A leucine on one of the target's helices lay in the middle of the binding site, with other hydrophobic side chains beside it and acidic ones around the edge. The target was an archaeal winged helix-turn-helix protein, and the binder was a nanobody. All structures and binding effects described here were inferred by computation, and none was observed in an experiment.

Target sequence: MPIRKNTLGKDLEVALQVFDSRKKGEEVYFSKLVKILDGRISRNRISQALDRLFDDGILTAEFKKINNKWARVYTVAGEAEVLLEDIYNQVSKD

Starting nanobody: QVQLVESGGGLVQAGGSLRLSCGASGTGFNIYFTGWYRQASGKQRELVASIFSSGSTFYADSVKGRFTISRDNAKNTVYLQMNSLKPEDTAVYYCKAAIRRGKPSSLYWGQGTQVTVSS

The predicted pose of the binder on its target:
């Protein structure tokens, strides 16, 4: 069993979801990710993935007012965007 | 200025192995992820494998189980161990790294190293 694949599974899926949603012009915050990934990645695992991705510099975050509430909005760090786009294109192939 | 240097390419028979290295010159920076790409003649460049600073990795389906990416933090070097090589793996291999020296970070490419797998 390749050890490397297990270390990126859920984190990679969360990162790609942030990338995909931002590519579509959508704001990405925690509760939205929980809703989008319902049935695939648990709330707790999403929170852990976001923390690791932020600590690694893959994601950045800022506070914005969404629907009259303050939310932490995630985006892909500029330099990480190129790498995630490459991965995204690979996994989108048939 | 940081420079990336690939090494380890060459000619090898099918079924053989090669280990590519991507070293970053200089000090005072942090590499937080590195990707290996390859480009065969007449084809588009494709991502082969990547490694984040946390040790998390990604592999293209065409190389899973045969290639292993790893990082030596002390040497600021990323390796691509290529086993069970096939003629289809013949390409120029490039490394690309995101390097943080503060904010913002920058992307750097190496110049490439040729890998040729004979049948």
């Amino acid at each position: 069993m390749p050890i490397r694949k297990n270390t990126l599974g859920k984190d990679l899926e969360v990162a790609l979801q942030v990338f995909d949603s931002r590519k579509k012009g959508e704001e990405v915050y925690f509760s939205k990710l929980v809703k989008i990934l319902d049935g695939r990645i648990s709330r707790n695992r999403i929170s852990q993935a976001l923390d690791r991705l932020f600590d690694d510099g893959i994601l950045t975050a800022e506070f914005k007012k969404i629907n009259n509430k303050w939310a932490r909005v995630y985006t892909v760090a500029g330099e990480a965007e190129v790498l995630l786009e490459d991965i995204y294109n690979q996994v989108s192939k048939d | 200025q940081v420079q990336l240097v690939e090494s380890g390419g060459g000619l090898v028979q099918a079924g053989g192995s090669l280990r590519l290295s991507c070293g970053a010159s200089g000090t005072g920076f942090n590499i937080y992820f590195t990707g290996w790409y390859r480009q065969a003649s007449g084809k588009q460049r494709e991502l082969v494998a990547s490694i984040f600073s946390s040790g998390s990795t990604f592999y293209a389906d065409s190389v899973k189980g045969r290639f292993t990416i790893s990082r030596d933090n002390a040497k600021n070097t990323v390796y691509l161990q290529m086993n069970s090589l096939k003629p289809e793996d013949t390409a120029v291999y490039y490394c690309k790294a995101a390097i943080r020296r503060g904010k913002p970070s920058s992307l750097y490419w190496g110049q490439g190293t040729q890998v040729t797998v004979s049948s």

Residues were numbered sequentially along each chain, not by an antibody scheme. The central leucine was target L83, covered at the start by binder F33, L47, S50 and F52. Next to it, target D86 formed a hydrogen bond with binder Y37 and a salt bridge with binder K96. Each step edited the reference, the best design up to that point, and was compared with it.

The first step was K103R, in CDR3, where the lysine had no steady contact with the target. Predicted binding was essentially unchanged. The arginine found no lasting partner either, so the edit exchanged one positive side chain for another outside the interface.

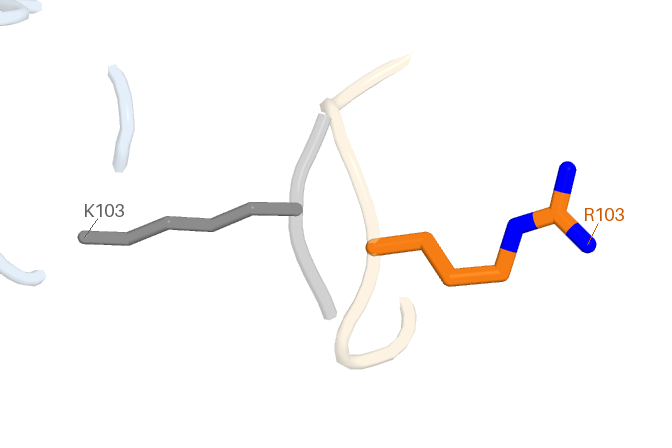
K103R, with no target residue near enough to draw; close-ups show the old side chain in gray, the new one in orange and target residues in blue. In every panel, a dashed line is a polar contact in that particular model; some don't hold up in repeat predictions, and the text doesn't count them.

S53P, in CDR2, replaced a serine that hydrogen-bonded to target D56. The calculation had no real preference between the two designs. Proline only grazed D56, which suggested that the serine's hydrogen bond had contributed little.

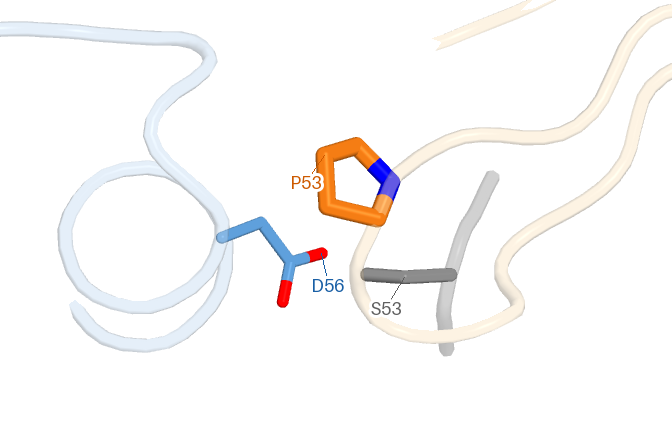
S53P beside target D56.

S105V changed a CDR3 serine that rested against target E79. This edit was expected to hurt. The complex could not be modelled with confidence, so no contacts were available to explain why.

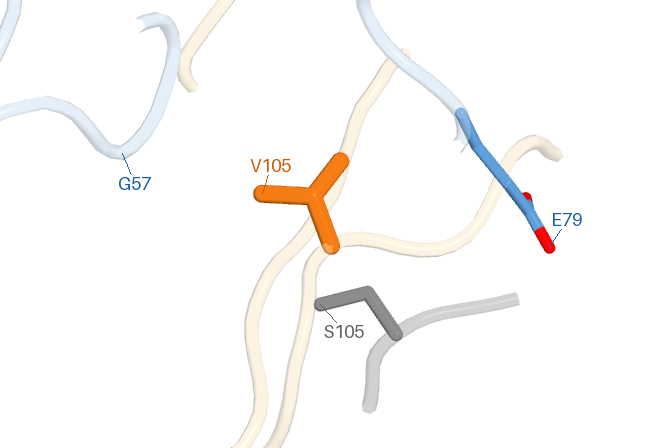
S105V with target G57 and E79.

S53R returned to the serine that hydrogen-bonded to target D56. Predicted binding was stronger, and this design became the reference. The arginine lay against D56 and formed a salt bridge with it, while binder Y37 gained contact with target L83. A long, positive side chain probably suited this acidic edge better than serine or proline.

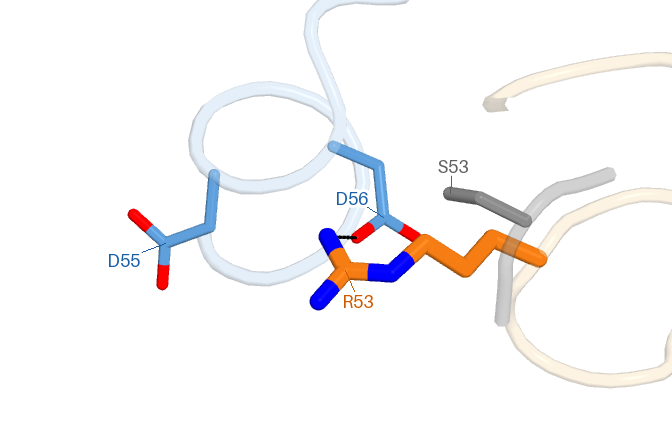
S53R near target D55 and D56.

F58L shrank a CDR2 phenylalanine that covered target L8, I87, Q90 and V91. The variant was expected to be a weaker binder. Leucine kept L8 and I87 but no longer reached Q90 or V91, and binder Y37 came away from target L83. The lost coverage may have mattered, though size alone need not have been the cause.

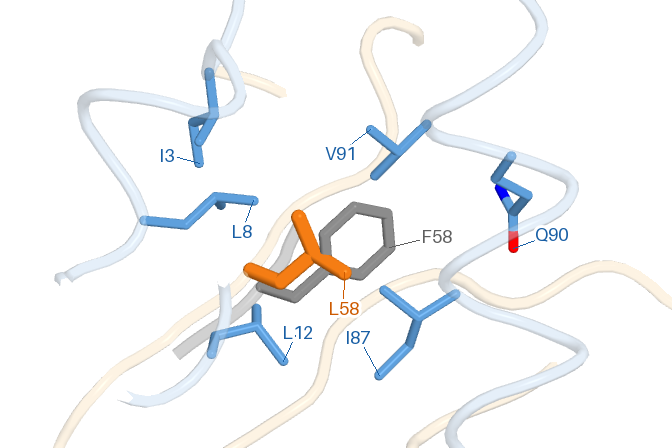
F58L among target L8, L12, I87, Q90 and V91.

The next step combined Y32L, F33L, F58Y and A98F. In CDR1, Y32 had touched target D56, and F33 had touched L83, L84 and I87. Binder F58 lay on target L8, I87, Q90 and V91, while A98 in CDR3 only brushed E79 and L83. The combination was strongly favored by the calculation and became the reference.

Binder L32 stayed on target D56, and L33 on L83 and L84. Binder Y58 covered target L12, I87, Q90 and V91, and added hydrogen bonds to D94 and the Q90 backbone. Binder F98 spread across target G57, I58, E79 and A80, and binder S54 gained a hydrogen bond to target D11. Fuller packing and new polar bonds were both plausible reasons, but no single edit could be credited.

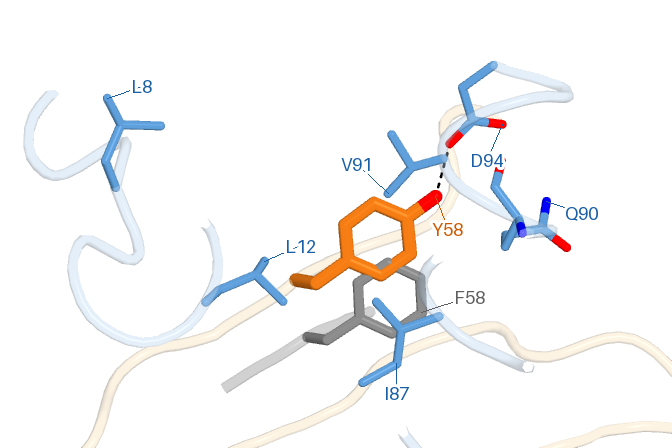
F58Y with target L12, I87, Q90, V91 and D94.

T34V, Y58F, F98L and L107F were then made together. Binder T34 had skimmed target L83, and Y58 and F98 held the contacts just described. Binder L107, in CDR3, lay against target E79, V82 and L83, with its backbone hydrogen-bonded to E79. The set was predicted to destabilize the complex. V34 still only skimmed L83, F58 lacked the tyrosine's hydrogen bonds, and L98 made only glancing contacts. F107 lost V82 and the backbone bond. Any of these losses could have contributed.

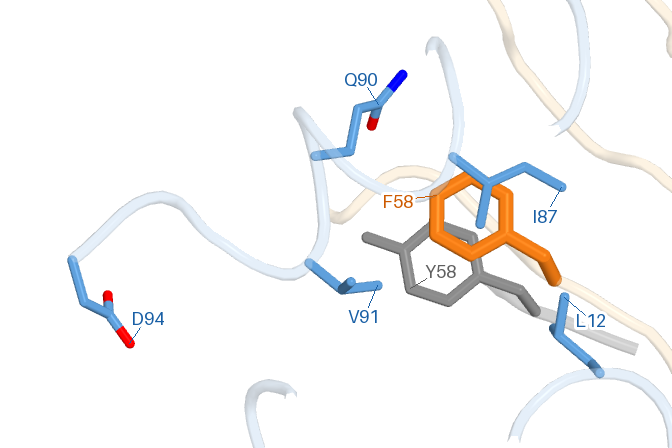
Y58F with target L12, I87, Q90, V91 and D94.

Another step made F29V, L33I, Y58F and F98A. Binder F29 had no steady partner, L33 touched target L83 and L84, Y58 bonded to Q90 and D94, and F98 covered the patch around I58 and A80. Predicted binding stayed about level. V29 remained out of contact, F58 lost the hydrogen bonds, and A98 hardly reached the target, while I33 settled on I58, A80 and L83. The isoleucine may have filled some of the space left by F98. In this combination, neither that ring nor the Y58 hydroxyl appeared essential.

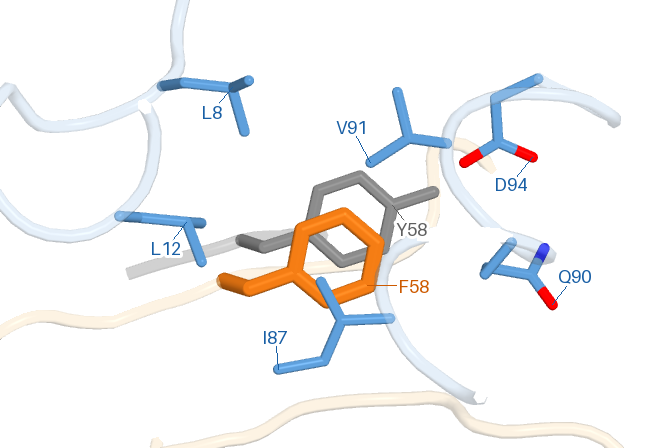
Y58F near target L8, L12, I87, Q90, V91 and D94.

S50Y enlarged a CDR2 serine that sat against target I87. It was expected to hurt badly. Tyrosine touched both L83 and I87, but binder L33 lost target L84, and binder Y58 and A60 lost their respective hydrogen bond and packing with target Q90. The ring was probably too large for this central position and displaced its neighbours.

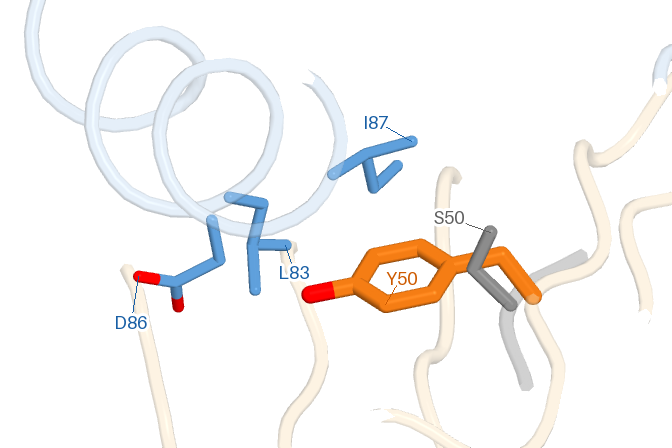
S50Y facing target L83, D86 and I87.

G35R, S56T, F98N and L107G came as a group. Binder G35 had just reached target L83, and S56 lay loosely along G9 to L12. Binder F98 and L107 both packed around target E79. Predicted binding was much weaker, and the pose shifted. R35 touched L83 and bonded to the E79 backbone, and T56 touched G9. N98 made only faint contacts, G107 kept just its backbone bond, and binder Y37 lost target D86. A bulky charge against L83 and the loss of hydrophobic packing in CDR3 were both possible causes.

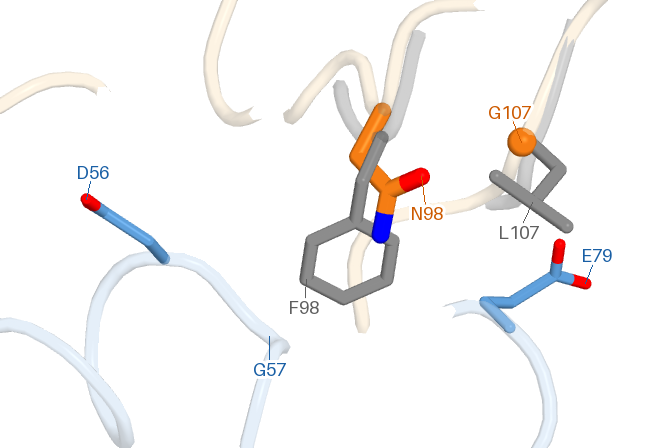
F98N and L107G with target D56, G57 and E79.

R101Q altered a CDR3 arginine with no lasting target contact. It was expected to make little difference. Glutamine also stayed clear of the target, so the charge at this position seemed unimportant.

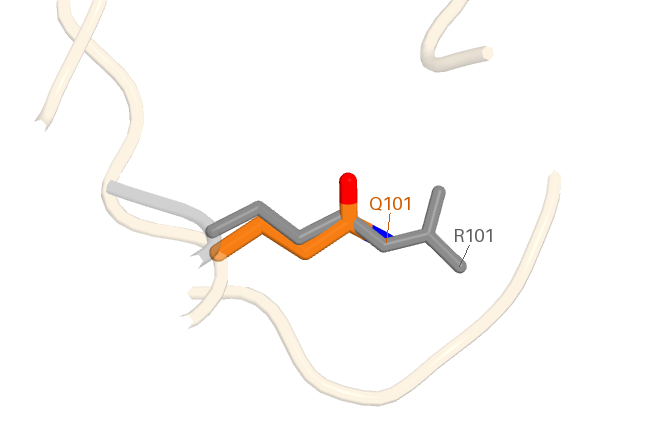
R101Q, with no target residue close enough to be shown.

T34V, F98W, R100P and L107A followed. Binder T34 had grazed target L83, R100 had hydrogen-bonded to the D55 backbone, and F98 and L107 had covered the stretch around E79, with F98 also reaching G57 and I58. The calculation heavily disfavored this design. W98 bonded to the E79 backbone and touched A80 but left G57 and I58. P100 lost the bond to D55, and V34 and A107 had no steady contacts. A poorer fit of CDR3 was a likely explanation, though the edits could not be separated.

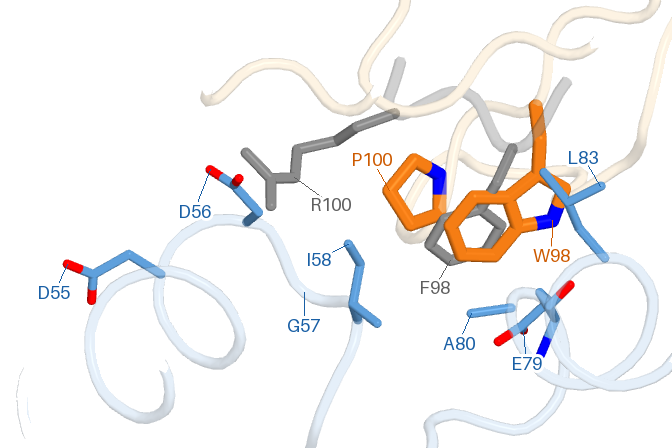
F98W and R100P with target D55, G57, I58, E79 and A80.

The following step joined R53S, Y58F, F98A and L107F. Binder R53 had formed the salt bridge with target D56, Y58 had bonded to Q90 and D94, F98 had covered I58 and A80, and L107 had lain on E79, V82 and L83. The result was expected to be a weaker binder. S53 made only a hydrogen bond to D56, F58 lost its polar bonds, A98 lost most of its packing, and F107 lost L83 and the backbone bond. Binder R100 gained a salt bridge with target E79, apparently without making up for this. Since Y58F and F98A had been tolerated in another combination, suspicion fell mainly on R53S and L107F.

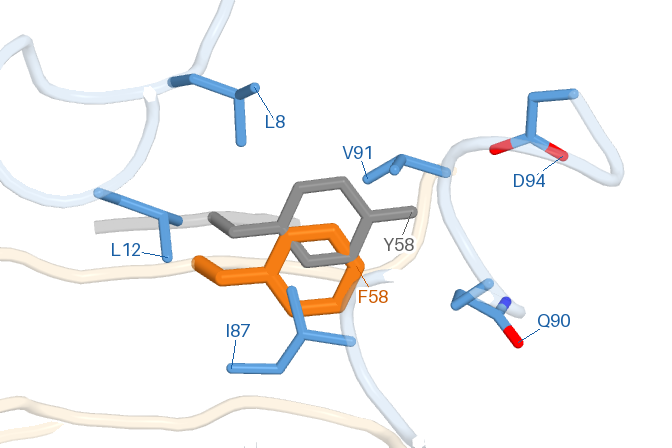
Y58F beside target L12, I87, Q90, V91 and D94.

S54K replaced the CDR2 serine that hydrogen-bonded to target D11. The calculation rated it about equal to the reference. Lysine gave up that bond and lay against target R52 without forming a salt bridge. A positive charge near the acidic edge thus seemed to offer little unless it found a partner.

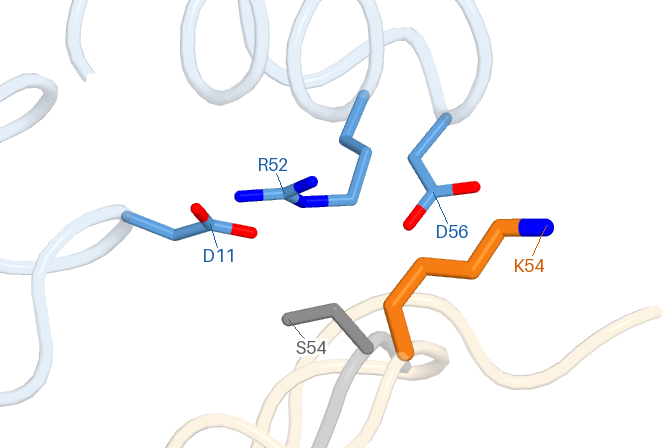
S54K among target D11, R52 and D56.

Y59H, A97G, F98W and L107G made up the next step. Binder Y59 and A97 had only brushed target D94 and L83, respectively, while F98 and L107 packed on the region around E79. These edits were predicted to destabilize the complex greatly. H59 and G97 had no steady contacts, W98 again bonded to the E79 backbone while leaving G57 and I58, and G107 scarcely touched E79. As in the earlier step with F98W, position 107 had also been cut back, so neither edit could be blamed alone.

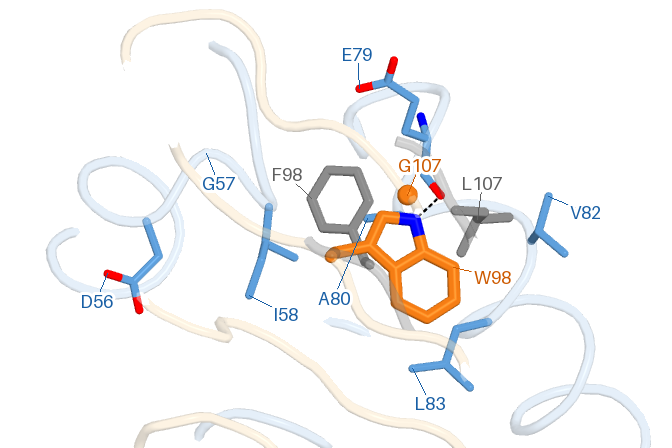
F98W and L107G with target G57, I58, E79, A80, V82 and L83.

Y58S removed the ring that covered target L12, I87, Q90 and V91, along with its hydrogen bonds to Q90 and D94. Predicted binding hardly moved. Serine touched the patch only lightly, but binder Y37 gained target L83, and binder L47 gained D86 and a backbone hydrogen bond to Q90. These framework contacts may have compensated. The result argued against a simple need for bulk at position 58, and left the earlier cost of leucine only partly explained.

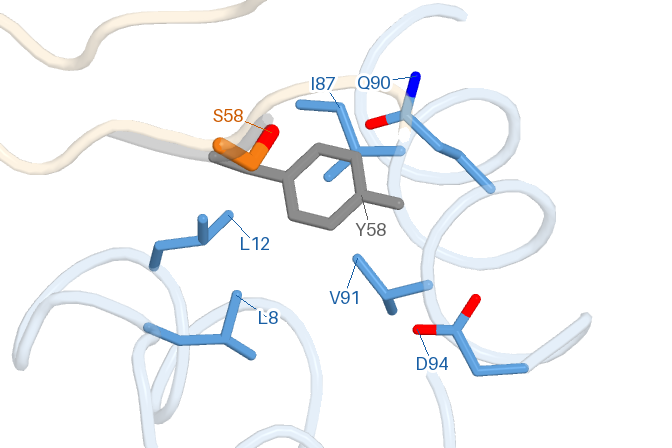
Y58S with target L8, L12, I87, Q90, V91 and D94.

A97F enlarged a CDR3 alanine that was marginally in contact with target L83. The variant was expected to be a much weaker binder. Phenylalanine made no steady target contact. Binder S106 gained a backbone bond to target E79, but binder A60 left Q90 and Y58 lost its bond there. The ring may have disturbed the nanobody's own packing, although the contacts did not establish this.

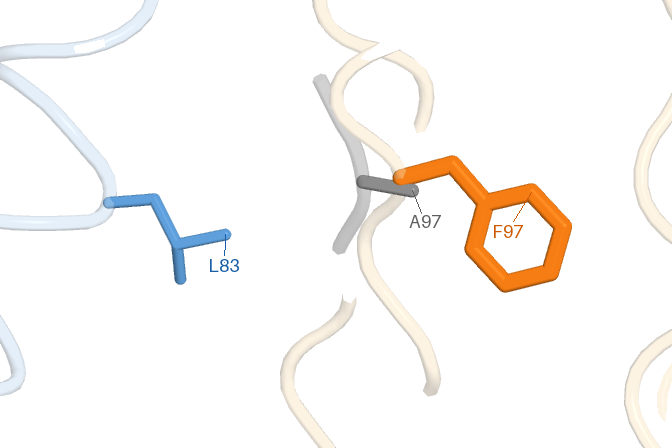
A97F near target L83.

F52L changed a CDR2 phenylalanine that lay among target D11, L12, A15, L53 and I58. It was expected to help a great deal, and the design became the reference. Leucine kept all of those partners except A15. Binder Y58 lost target L12 and its bond to Q90, but binder S56 now hydrogen-bonded to the target D11 backbone, and binder T57 made a backbone-to-backbone bond with target G9. The smaller side chain probably let CDR2 settle closer to the target while still filling the hydrophobic pocket.

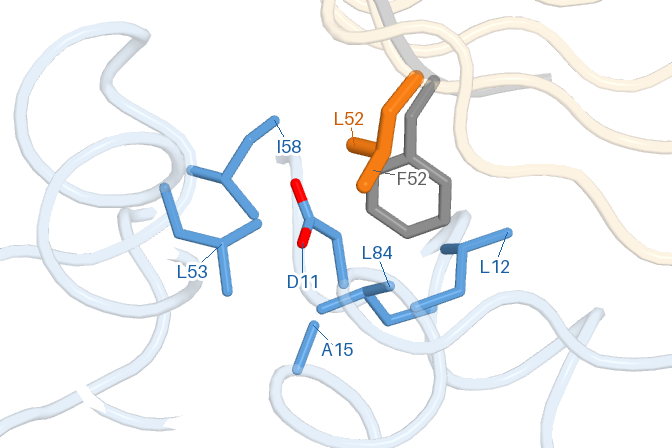
F52L among target D11, L12, A15, L53, I58 and L84.

That design was the best overall. It carried Y32L, F33L, F52L, S53R, F58Y and A98F, its interface was modelled with confidence, and its predicted binding was far stronger than that of the start.

Final nanobody: QVQLVESGGGLVQAGGSLRLSCGASGTGFNILLTGWYRQASGKQRELVASILRSGSTYYADSVKGRFTISRDNAKNTVYLQMNSLKPEDTAVYYCKAFIRRGKPSSLYWGQGTQVTVSS

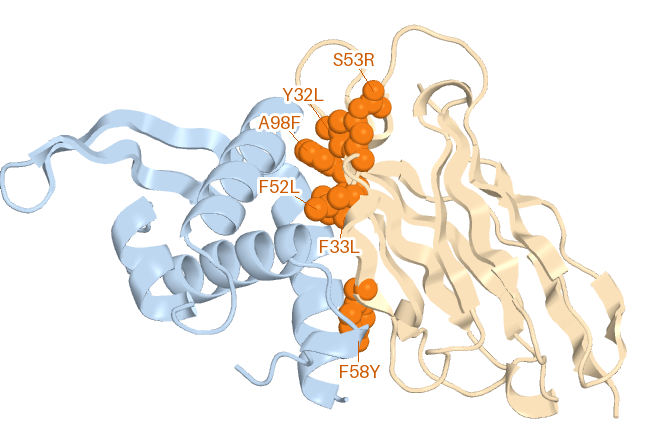
The final complex, with the target in pale blue, the binder in pale orange and side chains that differ from the start as orange spheres.

For this target, the predictions favored hydrophobic side chains of moderate size over target L12, L53, I58, L83 and L84. The clearest case was leucine at binder position 52, which came with backbone hydrogen bonds between CDR2 and the target stretch from T7 to L12. Leucine at 33 and phenylalanine at 98 covered the adjoining surface, though isoleucine and alanine there were tolerated in one combination. Binder L107 on target E79, V82 and L83 looked worth keeping: every design that replaced it had weaker predicted binding, although it was never edited alone.

At the acidic edge, the calculation favored arginine at binder 53 beside target D56, though the final model showed packing there without the salt bridge. Binder Y37 and K96, never edited, supplied a hydrogen bond and a salt bridge to target D86. Position 58 accepted tyrosine or serine, while leucine fared worse than phenylalanine, and the edits tried at 54, 101 and 103 made little difference. The predictions disfavored valine at 105 and, much more strongly, aromatic rings at 50 and 97, where serine and alanine were best left in place.